# Mutating a minibinder against a rhodanese-related sulfurtransferase

The starting design is a 74-residue minibinder that lays one strand along a strand of its target and rests a helix alongside. The target is a rhodanese-related sulfurtransferase from Anaerobacillus arseniciselenatis, possibly a single domain of it.

Target sequence: MLHKKISWIQSWHHIQQKEKQNGGVFLETTDSLIWKVKISIQNTEVENKPFNSIKLNRNKNNWVQCSVGYDEEVSCLCFFGVGGPENLEEIIDIFISWVDRNEMSS

Starting design: DEKSIERVVAEIEASEEELDKLLALAVKLRPKAREELKEKAKESGKSPEVRVRLYIDYKNNKPFYRLRIFIVER

Here is the predicted structure of the unmutated complex.
Amino acid sequence: MLHKKISWIQSWHHIQQKEKQNGGVFLETTDSLIWKVKISIQNTEVENKPFNSIKLNRNKNNWVQCSVGYDEEVSCLCFFGVGGPENLEEIIDIFISWVDRNEMSS
Amino acid sequence: DEKSIERVVAEIEASEEELDKLLALAVKLRPKAREELKEKAKESGKSPEVRVRLYIDYKNNKPFYRLRIFIVER
Repeated sequence: MLHKKISWIQSWHHIQQKEKQNGGVFLETTDSLIWKVKISIQNTEVENKPFNSIKLNRNKNNWVQCSVGYDEEVSCLCFFGVGGPENLEEIIDIFISWVDRNEMSS
Repeated sequence: DEKSIERVVAEIEASEEELDKLLALAVKLRPKAREELKEKAKESGKSPEVRVRLYIDYKNNKPFYRLRIFIVER
């Protein structure tokens, strides 16, 4: 299931991309037990879509923060998700939910 | 004043069907890699951080996944 969600994001990003000059899709974990997700959204359908920042803190191993903002390292607008060791799939779900526009069924 | 230096110490490629195993491996390898690198870092006097990064590539119109393990020294 998680691998299919990650593949969905890659396929979405690949289709949306008009210019390949930015950072793409990255997932990173460290020995500090943090998951970090960065997805370039500039020149995609969600570039101007509002994102309500998310901060959820349940315990030391179960927390997530998600936001959209400009990333100076890659010079483009990005989705950022950071979370605890248990929260990778949750970060992915937050992004897909935001992008998928499920409420626009009509 | 010293900039961080990233050194790739391992790379694994996987197909989409293998991605769950690759992610599980990434989680398992964080603490083991840190312990092994800490011992080597004591000899060099450095304090390494281990990062595991998943890159998504495209080959023959299909997603391909590459896991890299980095040592970051500061």

The binder's second strand pairs its backbone with target Leu27, Thr29 and Asp31, while binder Arg51 and Arg53 form salt bridges with target Glu28. The binder's helix runs from target His3 and Ile6 to target Trp35 and Asp31.

All structures and outcomes here are computed, so they predict binding and do not measure it. Each variant mutates the best binder so far, called the template, and is compared with it.

## Phenylalanine in place of Asp57

Asp57, on the second strand, has no steady target contact. What does phenylalanine do here?

The mutation is predicted to be neutral, and the template stays. The ring finds no lasting partner either. Elsewhere, binder Leu23 gains contact with target Ile6, while binder Leu54 stops packing against target Leu27.

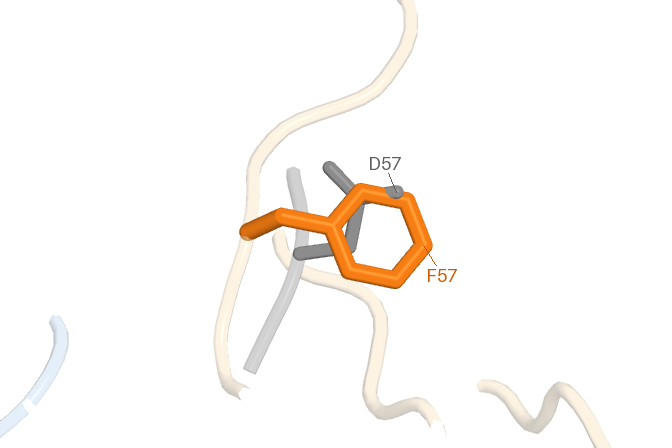
Phenylalanine in place of Asp57, with the old side chain gray and the new one orange; target residues, blue in these close-ups, are too distant to appear. Each close-up shows one of several predicted models, with close polar atoms joined by dashes; some don't hold up in repeat predictions, and the text doesn't count them.

## Asparagine in place of Val52, glutamine in place of Tyr65

Val52 packs against target Thr29 and pairs with its backbone. Tyr65, on the third strand, hydrogen-bonds to target Ser7. How do two amides fare?

The calculation disfavors them and yields no reliable bound structure. Asparagine suits strands less well than valine and may loosen the pairing, though either mutation could be responsible.

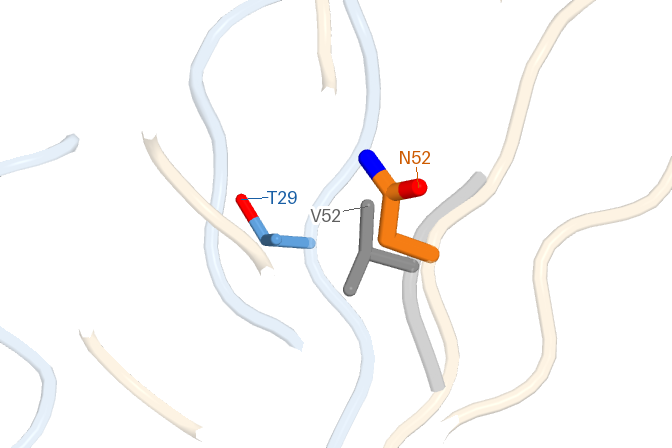
Asparagine in place of Val52, beside target Thr29.

## Asparagine in place of Ile56

Ile56, on the second strand, packs against target Gln10 and Val25. What follows from making it polar?

The predicted effect is neutral, so isoleucine stays. Asn56 keeps the Gln10 contact and loses Val25, which suggests that this nonpolar contact contributes little in the present template.

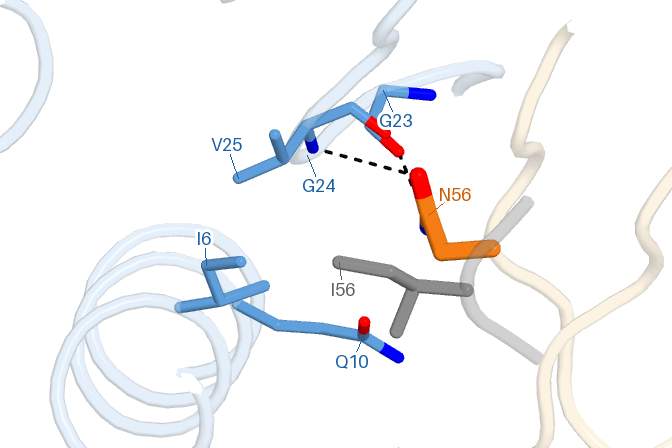
Asparagine in place of Ile56, with target Ile6, Gln10 and Val25.

## Arginine in place of Leu54

Leu54 meets target Leu27 through both backbone and side chain. How does arginine compare?

It is predicted to be deleterious, and the binder has no dependable placement. A charge probably fits poorly against a leucine in the middle of the paired strands.

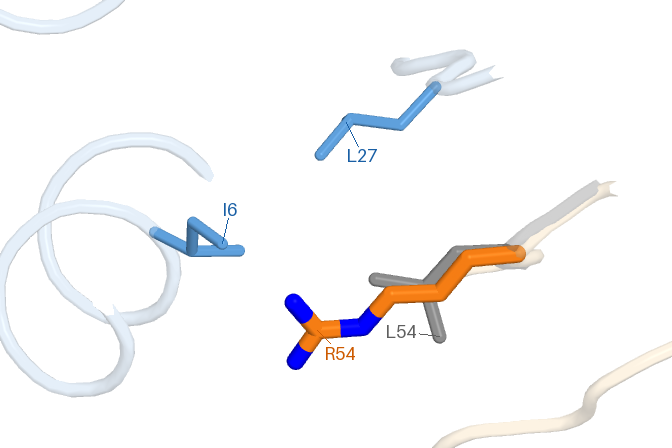
Arginine in place of Leu54, near target Ile6 and Leu27.

## Asparagine in place of Asp20, glutamate in place of Val50

Asp20, in the helix, hydrogen-bonds to target His3. Val50, on the second strand, packs against target Asp31 and bonds to it through the backbone. What does moving the negative charge do?

This variant is disfavored by the calculation, with its docking left uncertain. Repulsion between Glu50 and target Asp31 is plausible, but the change at position 20 cannot be excluded.

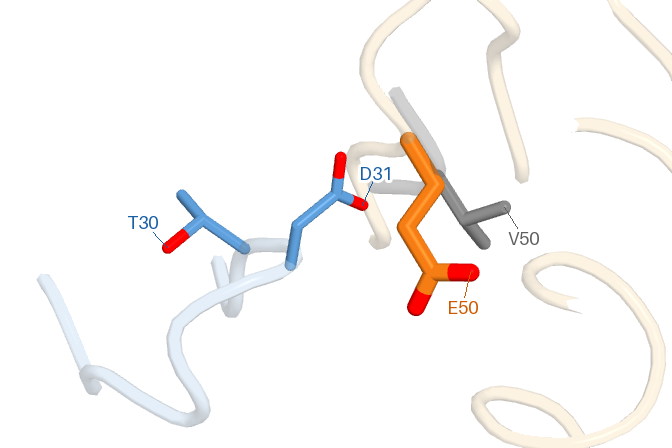
Glutamate in place of Val50, near target Thr30 and Asp31.

## Lysine in place of Glu16

Glu16, in the loop before the helix, touches target His3 and hydrogen-bonds to target Ser7. What happens when its charge is reversed?

The mutation is predicted to be beneficial and enters the template. Lys16 only grazes Ser7, so its own contacts do not explain the gain. Binder Ile56 now pairs its backbone with target Val25, and this longer pairing may outweigh the loss of the salt bridge from binder Arg51 to target Glu28.

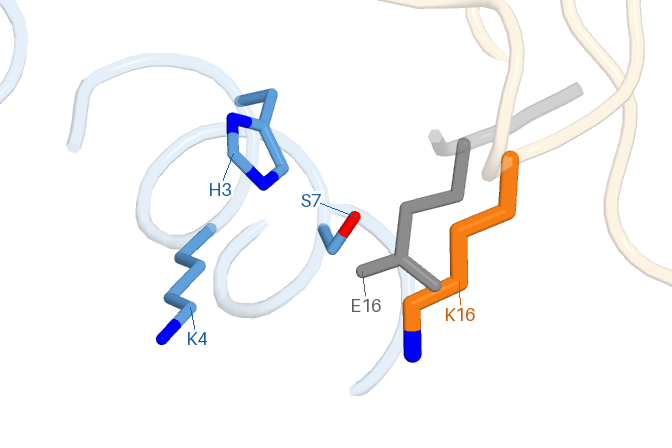
Lysine in place of Glu16, with target His3, Lys4 and Ser7.

## Valine in place of Arg53

Arg53 lies against target Phe26 and forms a salt bridge with target Glu28. How does valine, a good strand former, compare?

The calculation disfavors it and cannot place the binder with confidence. Valine likely lacks the reach and charge this site calls for.

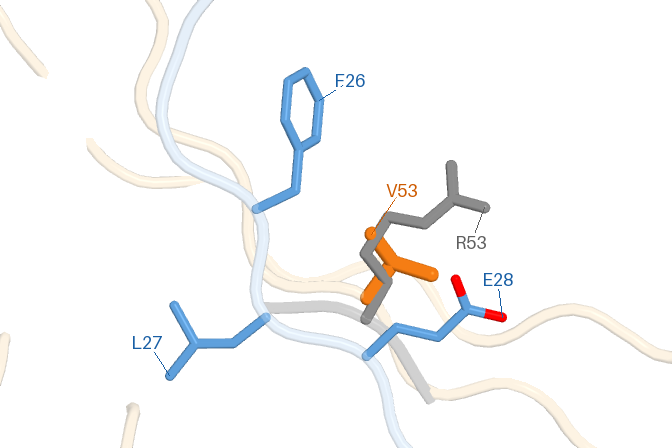
Valine in place of Arg53, opposite target Phe26, Leu27 and Glu28.

## Aspartate in place of Glu49

Glu49, on the second strand, sits near the like charge of target Asp31. What does a shorter acid do?

It is predicted to be deleterious. Asp49 packs against Asp31 and hydrogen-bonds to its backbone, but the charges remain close. Their repulsion may cost more than the new contacts return.

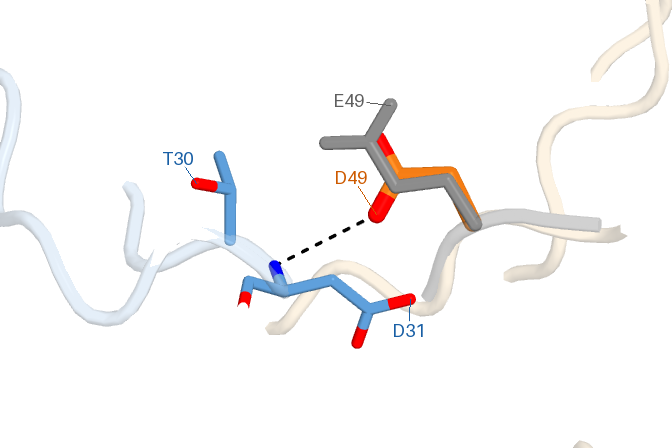
Aspartate in place of Glu49, by target Thr30 and Asp31.

## Methionine in place of Ala26

Ala26, in the helix, only brushes target Thr29. What comes of a longer side chain?

Methionine is favored by the calculation and joins the template. It reaches target Leu27, Thr29 and Trp35, probably filling a largely nonpolar space that alanine leaves open. Binder Tyr55 also gains contact with target Phe26.

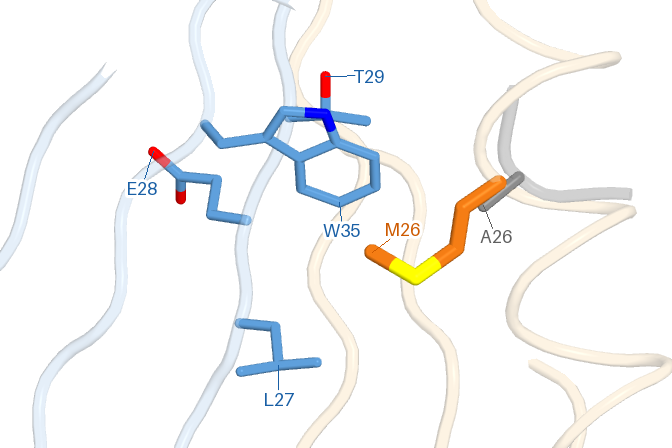
Methionine in place of Ala26, among target Leu27, Glu28, Thr29 and Trp35.

## Methionine, glutamine, glutamate and alanine in place of Lys16, Pro48, Arg51 and Leu54

Loop residues Lys16 and Pro48 lightly touch target Ser7 and Asp31, respectively. Arg51 packs against target Glu28 and Thr30, and Leu54 pairs with target Leu27. How do these mutations fare together?

They are predicted to be strongly deleterious, leaving no trustworthy complex. Glu51 may repel target Glu28, and Ala54 offers little nonpolar surface, but neither effect is isolated.

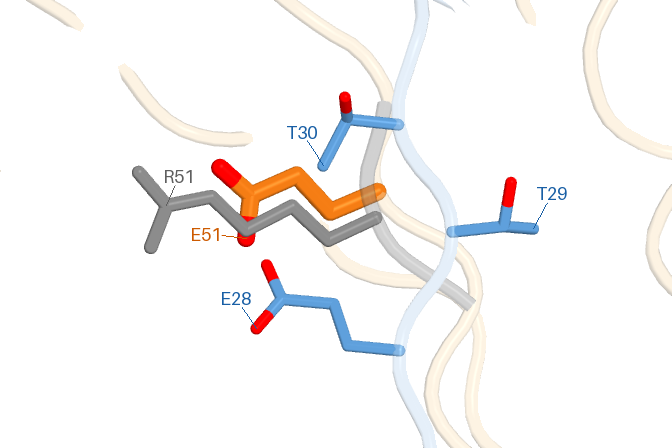
Glutamate in place of Arg51, facing target Glu28, Thr29 and Thr30.

## Asparagine in place of Arg74

Arg74, at the C-terminus, has no lasting target contact. Does its charge matter?

The calculation is indifferent, and arginine stays. Asn74 also makes no steady contact, probably because this end lies away from the interface.

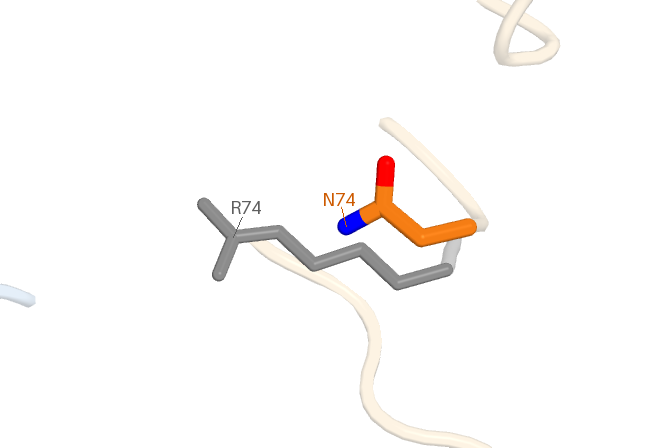
Asparagine in place of Arg74, with no target residue nearby.

## Alanine in place of Val27, methionine in place of Leu54

The binder's helical Val27 packs against target Trp35, and its Leu54 pairs with target Leu27. What is the effect of shortening one and lengthening the other?

The pair is predicted to be neutral and is not kept. Ala27 scarcely reaches Trp35, while Met54 preserves the pairing and packs against target Leu27. The effects may cancel, or both may be small.

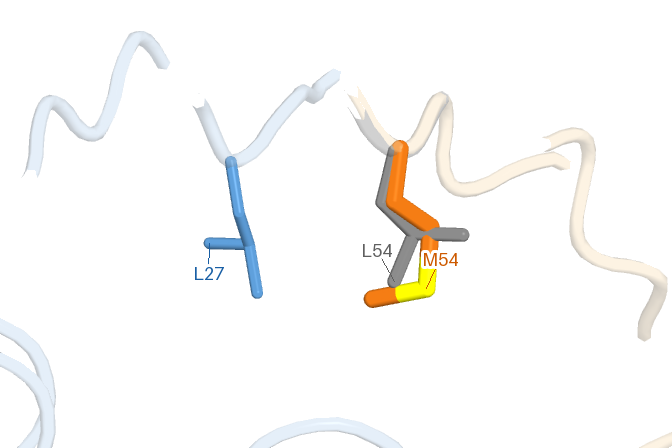
Methionine in place of Leu54, against target Leu27.

## Proline, alanine, lysine and leucine in place of Asp20, Glu35, Glu36 and Ile56

Asp20 rests on target His3, while Glu35 and Glu36, further along the helix, make no steady contact. Ile56 touches target Ile6, Gln10, Val25 and Leu27. What does this combination do?

The calculation favors it, and it becomes the template. Pro20 still rests on His3, Ala35 and Lys36 remain free, and Leu56 keeps its partners except Leu27. Binder Met26, Tyr58 and Phe64 gain contacts with target Glu28, Ser11 and Gln10, respectively, while binder Leu23 leaves target Leu2. A subtle reseating or the reduced negative charge could help, but no single mutation can be credited.

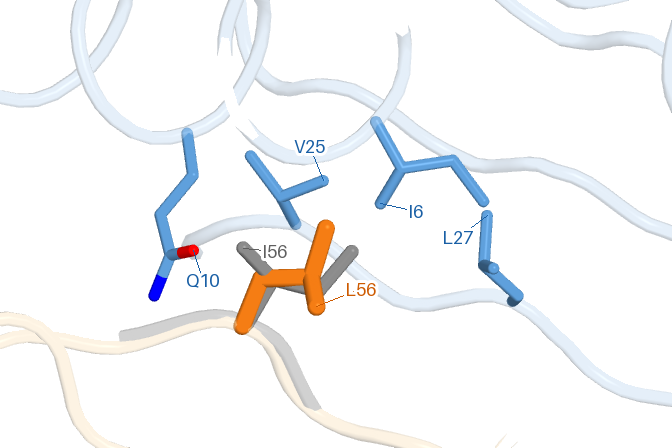
Leucine in place of Ile56, with target Ile6, Gln10, Val25 and Leu27.

## Serine in place of Ala41

Ala41, late in the helix, has no steady partner on the target. What does an added hydroxyl change?

The predicted outcome is neutral, and alanine remains. Ser41 likewise appears too distant to matter.

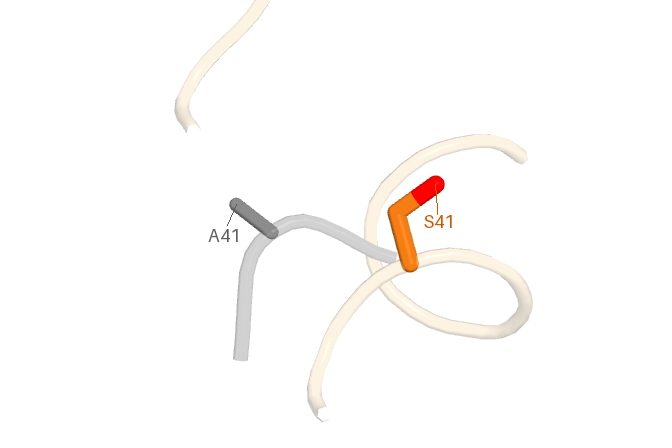
Serine in place of Ala41, with the old binder overlaid on the new pose and no target residue nearby.

## Lysine in place of Val52, leucine in place of Tyr58

Val52 pairs with target Thr29. Tyr58, on the same strand, lies against target Gln10, Ser11 and His14 and hydrogen-bonds to Ser11. How do lysine and leucine compare?

They are heavily disfavored by the calculation, and no convincing binding mode emerges. Leucine lacks tyrosine's ring and hydroxyl, while lysine brings charge into the strand pairing. Either could be the cause.

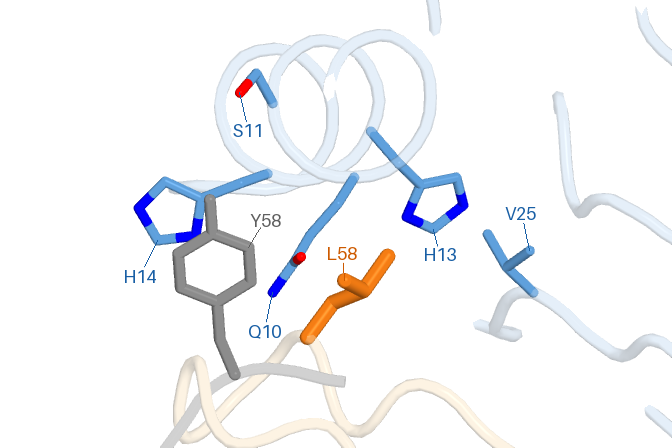
Leucine in place of Tyr58, near target Gln10, Ser11 and His14.

## Phenylalanine in place of Asp57, leucine in place of Tyr65

Asp57 now bonds to target Gln10 through its backbone, and Tyr65 packs against and hydrogen-bonds to the same residue. What do two nonpolar replacements do?

The pair is predicted to be beneficial and is carried forward. Phe57 keeps the backbone bond, Leu65 only skims Gln10, and binder Met26 loses target Leu27, so the contacts do not explain the gain. Phe57 alone was neutral on an earlier template, which hints at a role for Leu65 without establishing it.

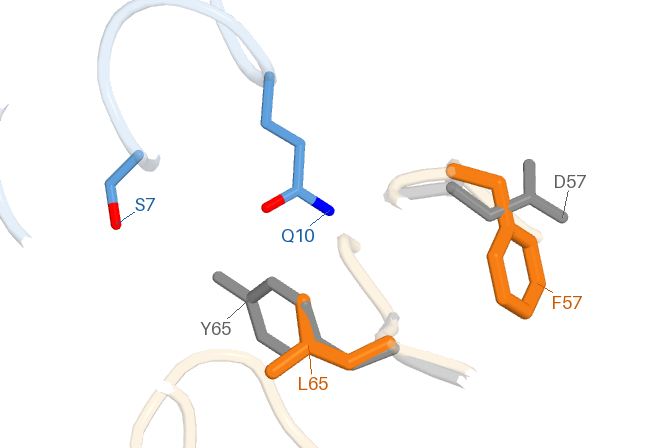
Leucine in place of Tyr65 and phenylalanine in place of Asp57, with target Ser7 and Gln10.

## Valine in place of Arg53, isoleucine in place of Pro63

Arg53 still engages target Phe26 and Glu28, while Pro63, on the third strand, grazes target Gln10. How does this pair fare?

The calculation disfavors it. Val53 touches Glu28 but loses the salt bridge and Phe26, and Ile63 packs against Gln10. Binder Arg51 takes over the salt bridge, while binder Phe57 and Asn61 lose hydrogen bonds to target Gln10 and His14. Since Val53 was also disfavored alone, it is the likelier cause.

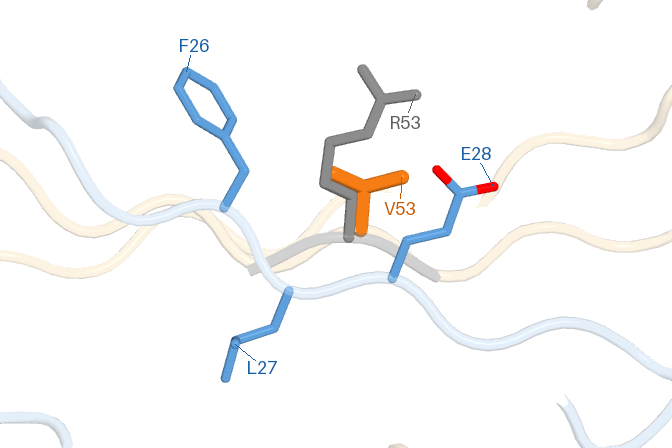
Valine in place of Arg53, alongside target Phe26, Leu27 and Glu28.

## Alanine in place of Pro48, aspartate in place of Tyr55

Pro48 brushes target Asp31, and Tyr55, on the second strand, packs against target Phe26. What follows when both rings go?

The variant is predicted to be neutral and is not adopted. Ala48 still brushes Asp31, Asp55 has only faint contact with target Val25 and Phe26, and binder Met26 regains target Leu27. The aromatic contact appears dispensable in this setting.

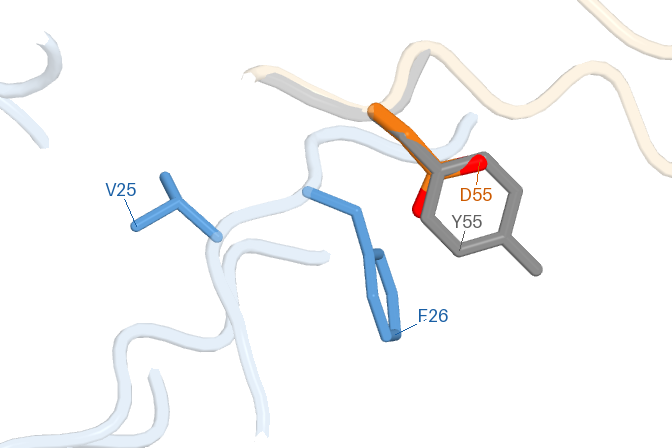
Aspartate in place of Tyr55, near target Val25 and Phe26.

## Serine in place of Asp1

Asp1, at the N-terminus, makes no steady target contact. What does serine do?

The calculation shows no real preference, so the template stands. Ser1 also stays clear of the target, which probably explains the result.

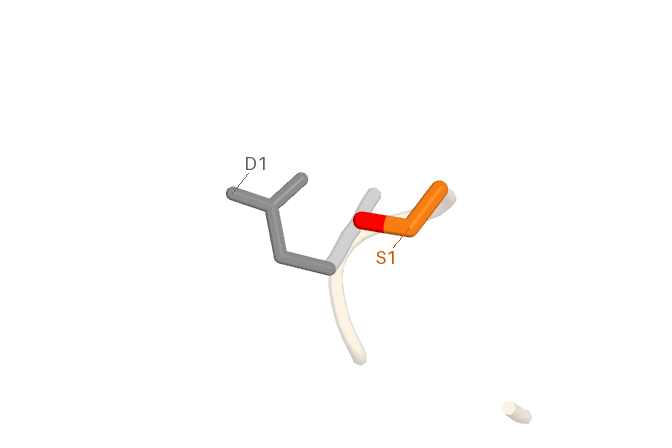
Serine in place of Asp1, with the old binder overlaid on the new pose and no target residue nearby.

## What the target wants from a binder

The best design carries Lys16, Pro20, Met26, Ala35, Lys36, Leu56, Phe57 and Leu65. It is predicted to bind far better than the starting design, with a confidently modelled interface.

Final design: DEKSIERVVAEIEASKEELPKLLALMVKLRPKARAKLKEKAKESGKSPEVRVRLYLFYKNNKPFLRLRIFIVER

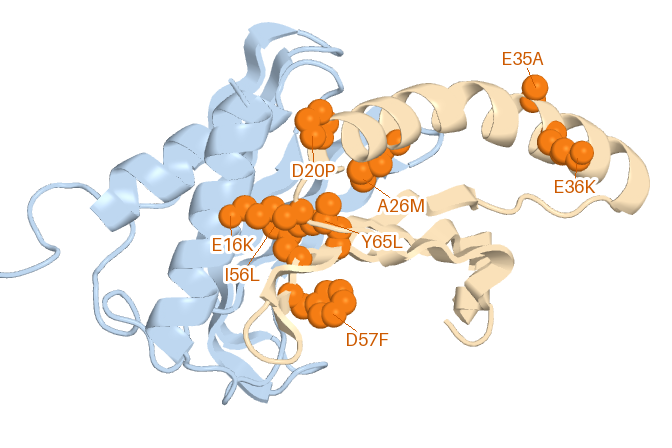
The final complex, with the target pale blue, the binder pale orange and the side chains that differ from the start as orange spheres.

The predictions favor a binder strand whose positions 50, 52, 54 and 56 pair with target Asp31, Thr29, Leu27 and Val25. They support valine at 50 and 52, although replacements there were tested only in combination, and leucine or methionine at 54. Position 56 appears more tolerant. Arginine is preferred at 53, where it spans target Phe26 and Glu28, and the best design retains Tyr58 against target Gln10 and His14.

On the binder's helix, Leu19, Pro20 and Leu23 cover the patch formed by target His3 and Ile6, and Arg30 hydrogen-bonds to target Thr29. The predictions favor a long nonpolar side chain at 26, reaching target Thr29 and Trp35, and lysine over glutamate at loop position 16.

They disfavor arginine at 54, valine at 53 and aspartate at 49 and, less certainly, new acids facing target Glu28 or Asp31. Mutations at the termini or at position 41 offer no predicted gain.